Mutating a minibinder against a transposase zinc-ribbon domain-containing protein

The target was a transposase zinc-ribbon domain-containing protein.

Target sequence: MNKNNYSLYRLMNIYMNDSLAGIRFFYNIKWPQGFVCEECGSSHYIYDEDNRCFICAHCGHKEDLLAHTVFSECLDNPNSLVLGLYLCLTSKRRVTQKELAQLVTIPTKSAAILIKNTEMIDECNIQEDIIKKMFEVTENPLLKNVSYSNKNESNRAIIPTKAG

Starting binder sequence: MSEEEIDEALEDIAEQIADSLEDGEIAEIAEKNKDRLLELRKEMSKDDLKKILRFMSFFELDENGELQEDYIEAVEEFLDLVDEIL

Predicted structure:
């Protein structure tokens, strides 16, 4: 793994100091072309940080960040899940559920899900791409242009809260 | 300190902790790194420093090393000493 720009301290600093970093990471993986409402196909959303869900601005459908992913039953802070995922992907040795849960402060159930699904990733290029995305979360323009307030300037991230 | 200097200092301390598992000399490692810990404390909160050291200590285990209770206890002993130093 190339560590020139991907120091472990930098990773920890991102995910310990930016509460939205994990949300951006999973958003980018789940919707690489941007949000798509599963009910109506709209690309317009409002993000509800308190409930970790995306609310379709067209039809009102609510979708949890991790819904329809292998992590759907993980109710944890997304930042903790990214740190756990990083451990599983980069550790030279097998990580146990107890070790992972203790290290990143998540339930053993969530740790089991992380371990199981990273064992299924066996190609170095896929692992490297996932890790690269962990560091790219500060550069995602979609999340920078969308807020819980009425920001609506990016492409399809317009929030239809105006009467006009 | 630069991010590279911080990363190198943290990694070195974590490596020393990982190497101590067979010797049990955590107090000596804490004393050797007292000045570095005080300098790192200027860059981050004590809680953040402890979280990062715990995380990095995991990465310094090598060669089929598992996080056994003895290692976990050694890391927590070191972090308790960090509380005393800082």

All structures and outcomes here are computed predictions, and none was checked at the bench.

The first variant was L10->Y/M44->F. Binder L10, in helix 1, and M44, in a loop, both rested against target Y9. The prediction was a step back from the starting design, which remained the current lead. The variant could not be placed reliably on the target, so its contacts are unknown. The added rings may have crowded target Y9.

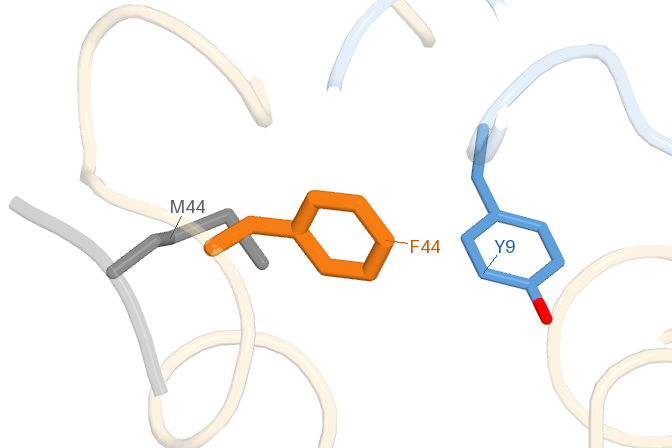
Binder M44->F beside target Y9, with the old side chain in gray, the new one in orange and the target in blue. Dashes in these pictures mark polar contacts in a single prediction; the text goes by what most predictions agree on, which may be fewer bonds.

D48->G/F55->Y changed binder helix 3, where D48 lay against target M16 and F55 sat among target L8, M12, L83, L87 and V104. The thing to know about this pair is that it left predicted binding about the same, and it was not kept. G48 only grazed target M16, while Y55 still packed against target L8, M12 and L87 and hydrogen-bonded to the backbone of L83 and L87. The new bonds may have offset the lost packing.

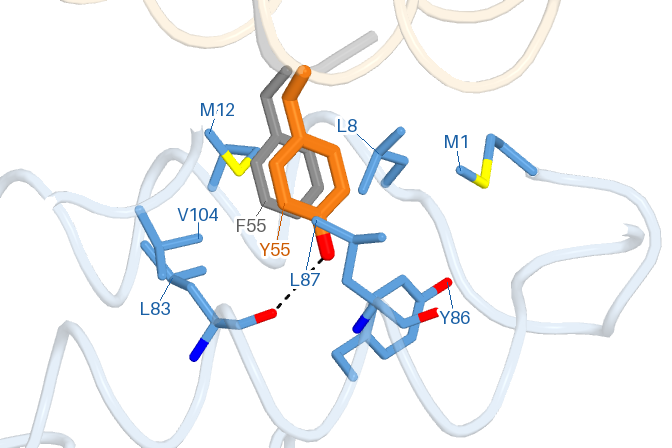
Binder F55->Y among target L8, M12, L83, L87 and V104.

L10->F/D48->S replaced the binder leucine touching target Y9 and the aspartate touching target M16. This variant was predicted to lose affinity and was dropped. No dependable bound structure emerged. A rigid ring might fit beside target Y9 less easily than leucine, but the serine could also have been responsible.

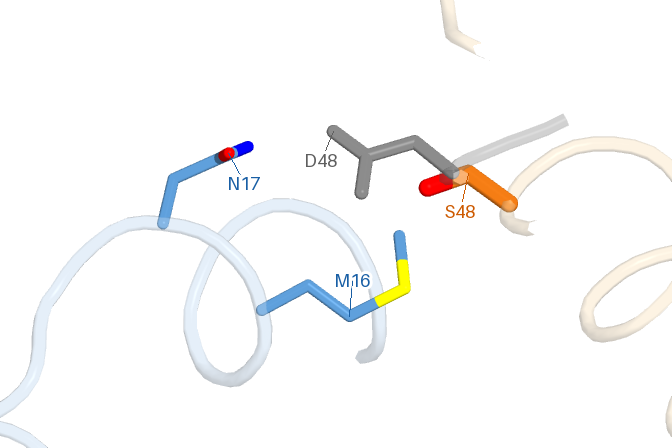
Binder D48->S near target M16 and N17.

In E11->V/F55->G, binder E11 in helix 1 had no lasting target contact, whereas F55 occupied the hydrophobic patch around target L8, M12 and L87. Taken together, the mutations appeared to disfavor modelled binding, so the starting design stayed. The binding position became uncertain. Glycine both removes the ring and tends to destabilize helices, making it the likelier cause, although it was not tested alone.

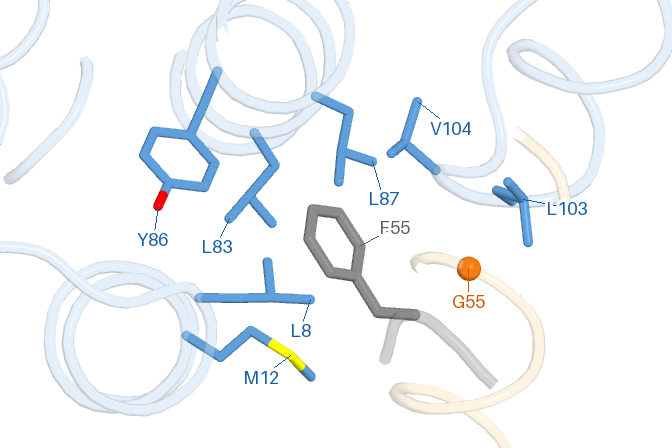
Binder F55->G with target L8, M12, L83, L87 and V104.

Next came F58->Q/L61->I. Binder F58, in helix 3, contacted target L87, R93, V95 and L103, and binder loop residue L61 just brushed target R93. The computed result was a regression from the current lead, and the pair was discarded. There was no trustworthy complex to inspect, but a polar amide would plausibly be a poor partner for those target leucines and valine.

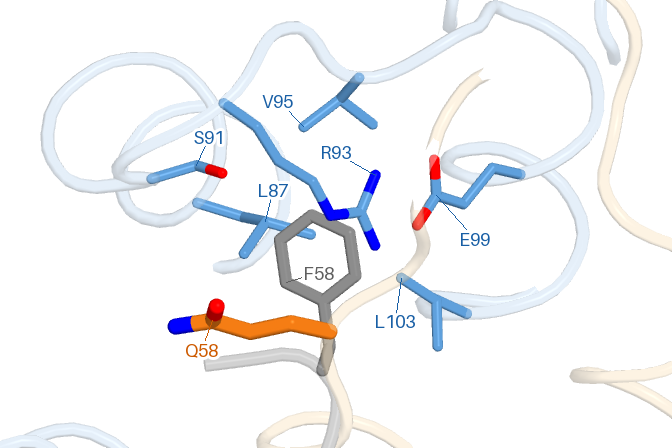
Binder F58->Q facing target L87, R93, V95 and L103.

Q68->M changed a glutamine in binder helix 4 that scarcely reached target E99. This mutation strengthened the predicted interaction, and the variant became the current lead. M68 packed against target R93 and E99, while binder F58 gave up its packing with R93. Arginine and glutamate have nonpolar carbons behind their charged tips, and flexible methionine probably lay along them better than glutamine had.

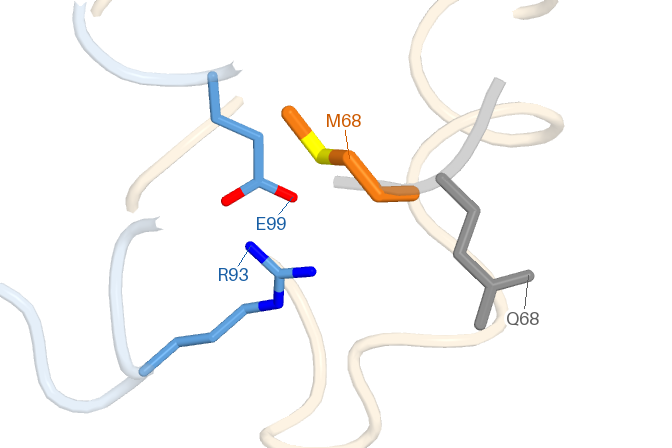
Binder Q68->M beside target R93 and E99.

M44->L/F58->H was built on that design, in which binder M44 only skimmed target Y9 and binder F58 met target L87, S91, V95 and L103. The variant was expected to lose affinity and was set aside. L44 did pack against target Y9, but binder L10 stopped doing so, and H58 held on to target L103 alone. The smaller, more polar ring likely covered this patch less well.

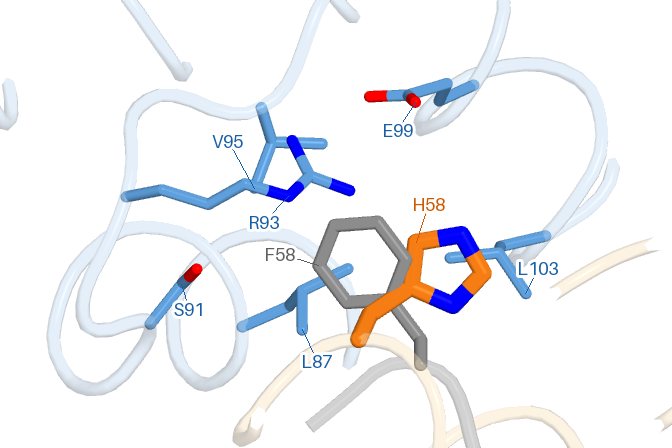
Binder F58->H with target L87, S91, V95 and L103.

D48->M/G65->P altered the binder aspartate lying on target M16 and a helix 4 glycine in faint contact with target R93. As a pair, they appeared to favor binding strongly in the prediction, and both went into the current lead. M48 spread across target Y9, M12, N13 and M16, while P65 only grazed target R93 and E99. Binder D7 gained a hydrogen bond to the target L8 backbone, the binder E43 backbone bonded to target Y9, and binder K51 reached target M12. In exchange, binder D7 and L10 lost packing with target Y9, as did binder I52 with target M16. Replacing a charge with a long nonpolar chain on this largely hydrophobic surface seems the best explanation, though proline may have helped by restricting the backbone.

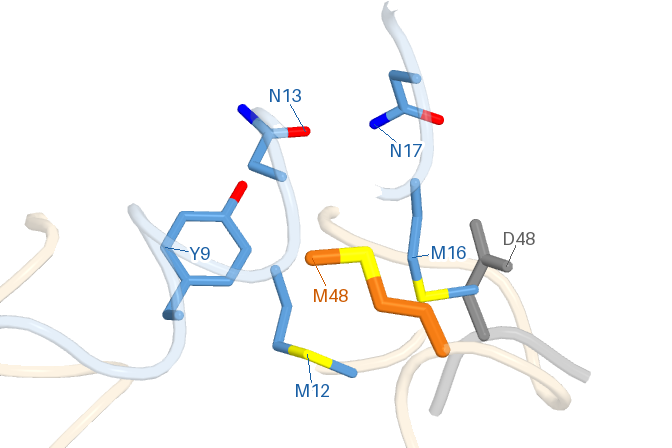
Binder D48->M alongside target Y9, M12, N13 and M16.

D7->Q/M48->I followed. Binder D7, in helix 1, hydrogen-bonded to target S7 and the backbone of L8 and Y9, and binder M48 spanned target Y9, M12, N13 and M16. The prediction was a large regression, so neither mutation was retained. Q7 kept only the bond to target S7, I48 reached only target M16, and the binder E43 bond to target Y9 disappeared. Glutamine may have been too long for the backbone bonds, and branched isoleucine too short to match methionine's reach.

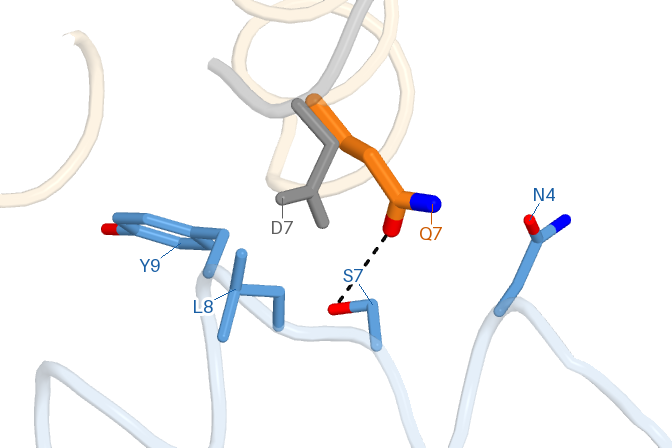
Binder D7->Q near target S7, L8 and Y9.

K51->R swapped a lysine in binder helix 3 that leaned on target M12 and M16. It left the modelled interaction essentially unchanged, and lysine stayed. R51 packed against target M16 only. Arginine preserves both the charge and a long stem, which may be why the exchange mattered little.

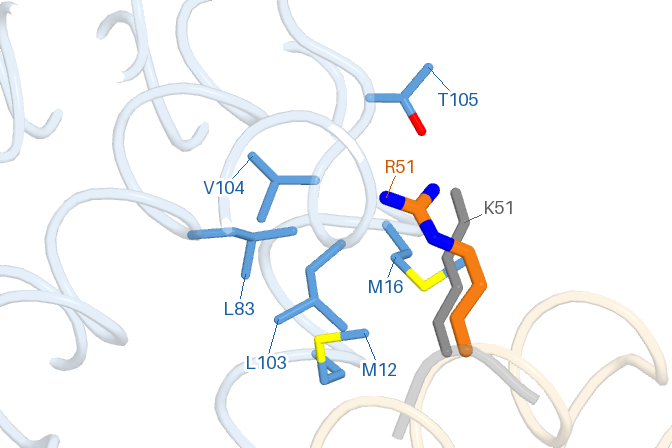
Binder K51->R with target M12 and M16.

K51->Y/R54->G changed the same lysine together with binder R54, also in helix 3, which hydrogen-bonded to the backbone of target Q102. This variant was predicted to give up affinity and was not carried forward. Y51 kept target M12 and M16 and added a bond to the target L103 backbone, while G54 lost the arginine's bond and hardly touched L103. That loss, a more flexible helix or the bulk of tyrosine could each have contributed.

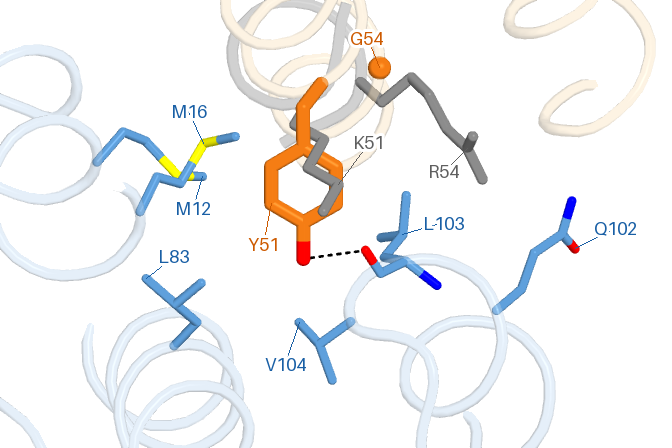
Binder K51->Y/R54->G with target M12, M16, Q102 and L103.

In I6->M/P65->K, binder I6 in helix 1 had packed against target Y9, and binder P65 had lightly touched target R93 and E99. Together, the mutations appeared to disfavor computed binding sharply, and the current lead stood. M6 still met target Y9, but K65 had no stable contact. Binder F59 gained packing with target L8 and Y86, while the bonds from binder D7 to target L8 and binder E43 to target Y9 were lost. The local contacts hardly explain so large a drop, so the binder may have shifted.

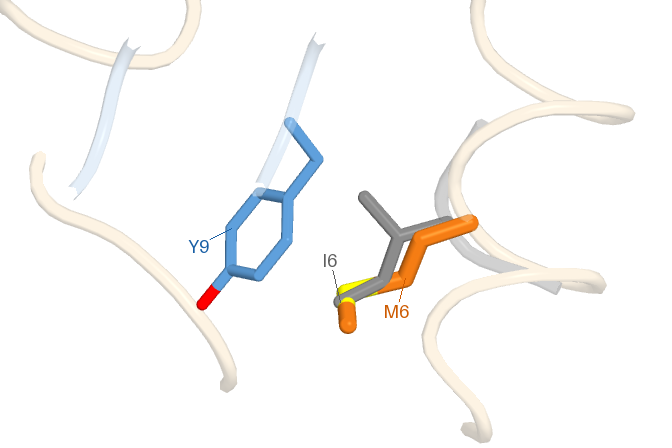
Binder I6->M beside target Y9.

D7->S/F58->Y replaced the binder aspartate bonded to target S7, L8 and Y9 and the phenylalanine lying on target L87, S91, R93, V95 and L103. The variant was expected to lose a great deal of affinity and was rejected. Y58 retained the ring's contacts and added a hydrogen bond to target S91. The new binder serine, however, merely brushed target Y9, and the binder E43 bond was lost again. This points to the missing aspartate, whose carboxylate suits exposed backbone NH groups at the start of a helix, though tyrosine cannot be cleared.

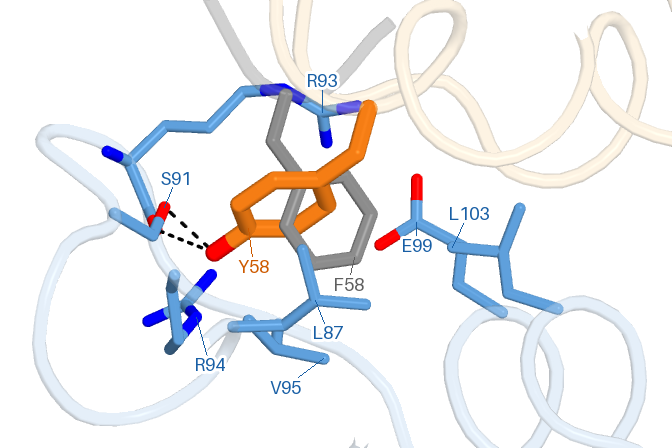
Binder F58->Y among target L87, S91, R93, V95 and L103.

I6->F/I52->M changed two binder isoleucines: I6 against target Y9, and I52, in helix 3, against target L8, Y9 and M12. The main point is that the pair greatly weakened the predicted interaction, and both isoleucines stayed. F6 still contacted target Y9, but M52 packed against target M12 and M16. Binder M44 and M48 lost their packing with target Y9, and binder E43 lost its bond to it. The new shapes probably disturbed the close fit around that tyrosine.

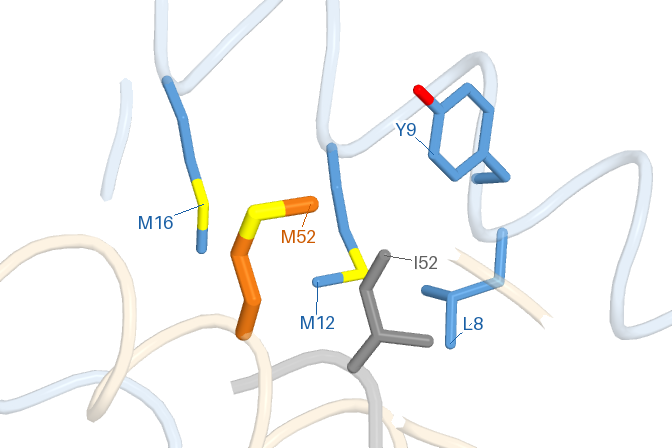
Binder I52->M with target L8, Y9, M12 and M16.

K50->R/F58->I lay in binder helix 3, where K50 had no persistent target contact and F58 covered target L87, S91, R93, V95 and L103. This variant was predicted to gain affinity and became the current lead. R50 likewise made no lasting contact, while I58 packed against target S91, V95, E99 and L103. A compact, fully nonpolar side chain may have fitted better than a ring, although an indirect contribution from R50 remains possible.

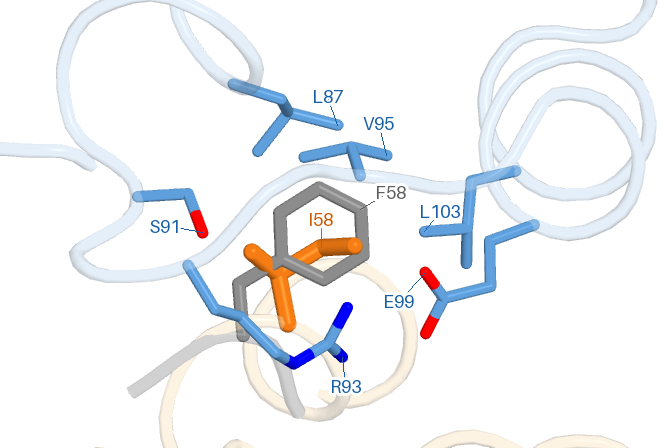
Binder F58->I facing target S91, V95, E99 and L103.

R54->G/F59->L also sat in binder helix 3. By now R54 only grazed target L103, and binder F59 rested on target L87 and T90. Taken as a pair, the mutations appeared neutral for predicted binding and were not adopted. G54 still brushed target L103, L59 had no steady partner, and binder I72 lost its packing with target Q102. A new bond from binder K51 to the target L103 backbone may have compensated.

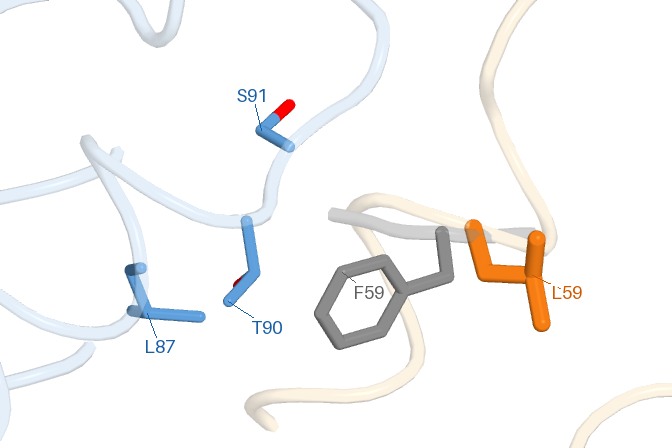
Binder F59->L near target L87, T90 and S91.

The best design overall carried D48->M/K50->R/F58->I/G65->P/Q68->M. It was predicted to bind far better than the starting design, with a confidently modelled interface.

Final binder sequence: MSEEEIDEALEDIAEQIADSLEDGEIAEIAEKNKDRLLELRKEMSKDMLRKILRFMSIFELDENPELMEDYIEAVEEFLDLVDEIL

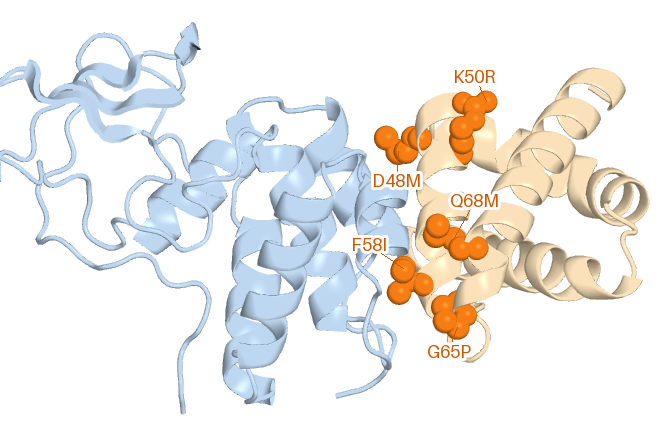
The final complex, with the target in pale blue, the binder in pale orange and the side chains that differ from the start as orange spheres.

For this target, the predictions favor a closely fitted nonpolar face anchored by precise hydrogen bonds. Around target S7, L8 and Y9, that means aspartate at binder position 7, isoleucines at 6 and 52, and a binder E43 backbone able to bond to Y9. Methionine at binder 48 suits the stretch from target Y9 to M16, and an aromatic ring at binder 55 suits the patch around target L8, M12 and L87. Toward target V95, E99 and L103, the predictions favor compact isoleucine at binder 58 and flexible methionine at 68, with a salt bridge from binder E69 to target K98 nearby.

The changes to avoid, mostly inferred from paired mutations, are replacing binder D7, crowding target Y9 with extra rings, removing the ring at binder 55 and putting polar groups at binder 58. Binder P65 is also worth keeping despite its modest contact. An added hydrogen bond was not in itself a sign of better predicted binding, whereas every large drop came with a disturbed fit around target Y9.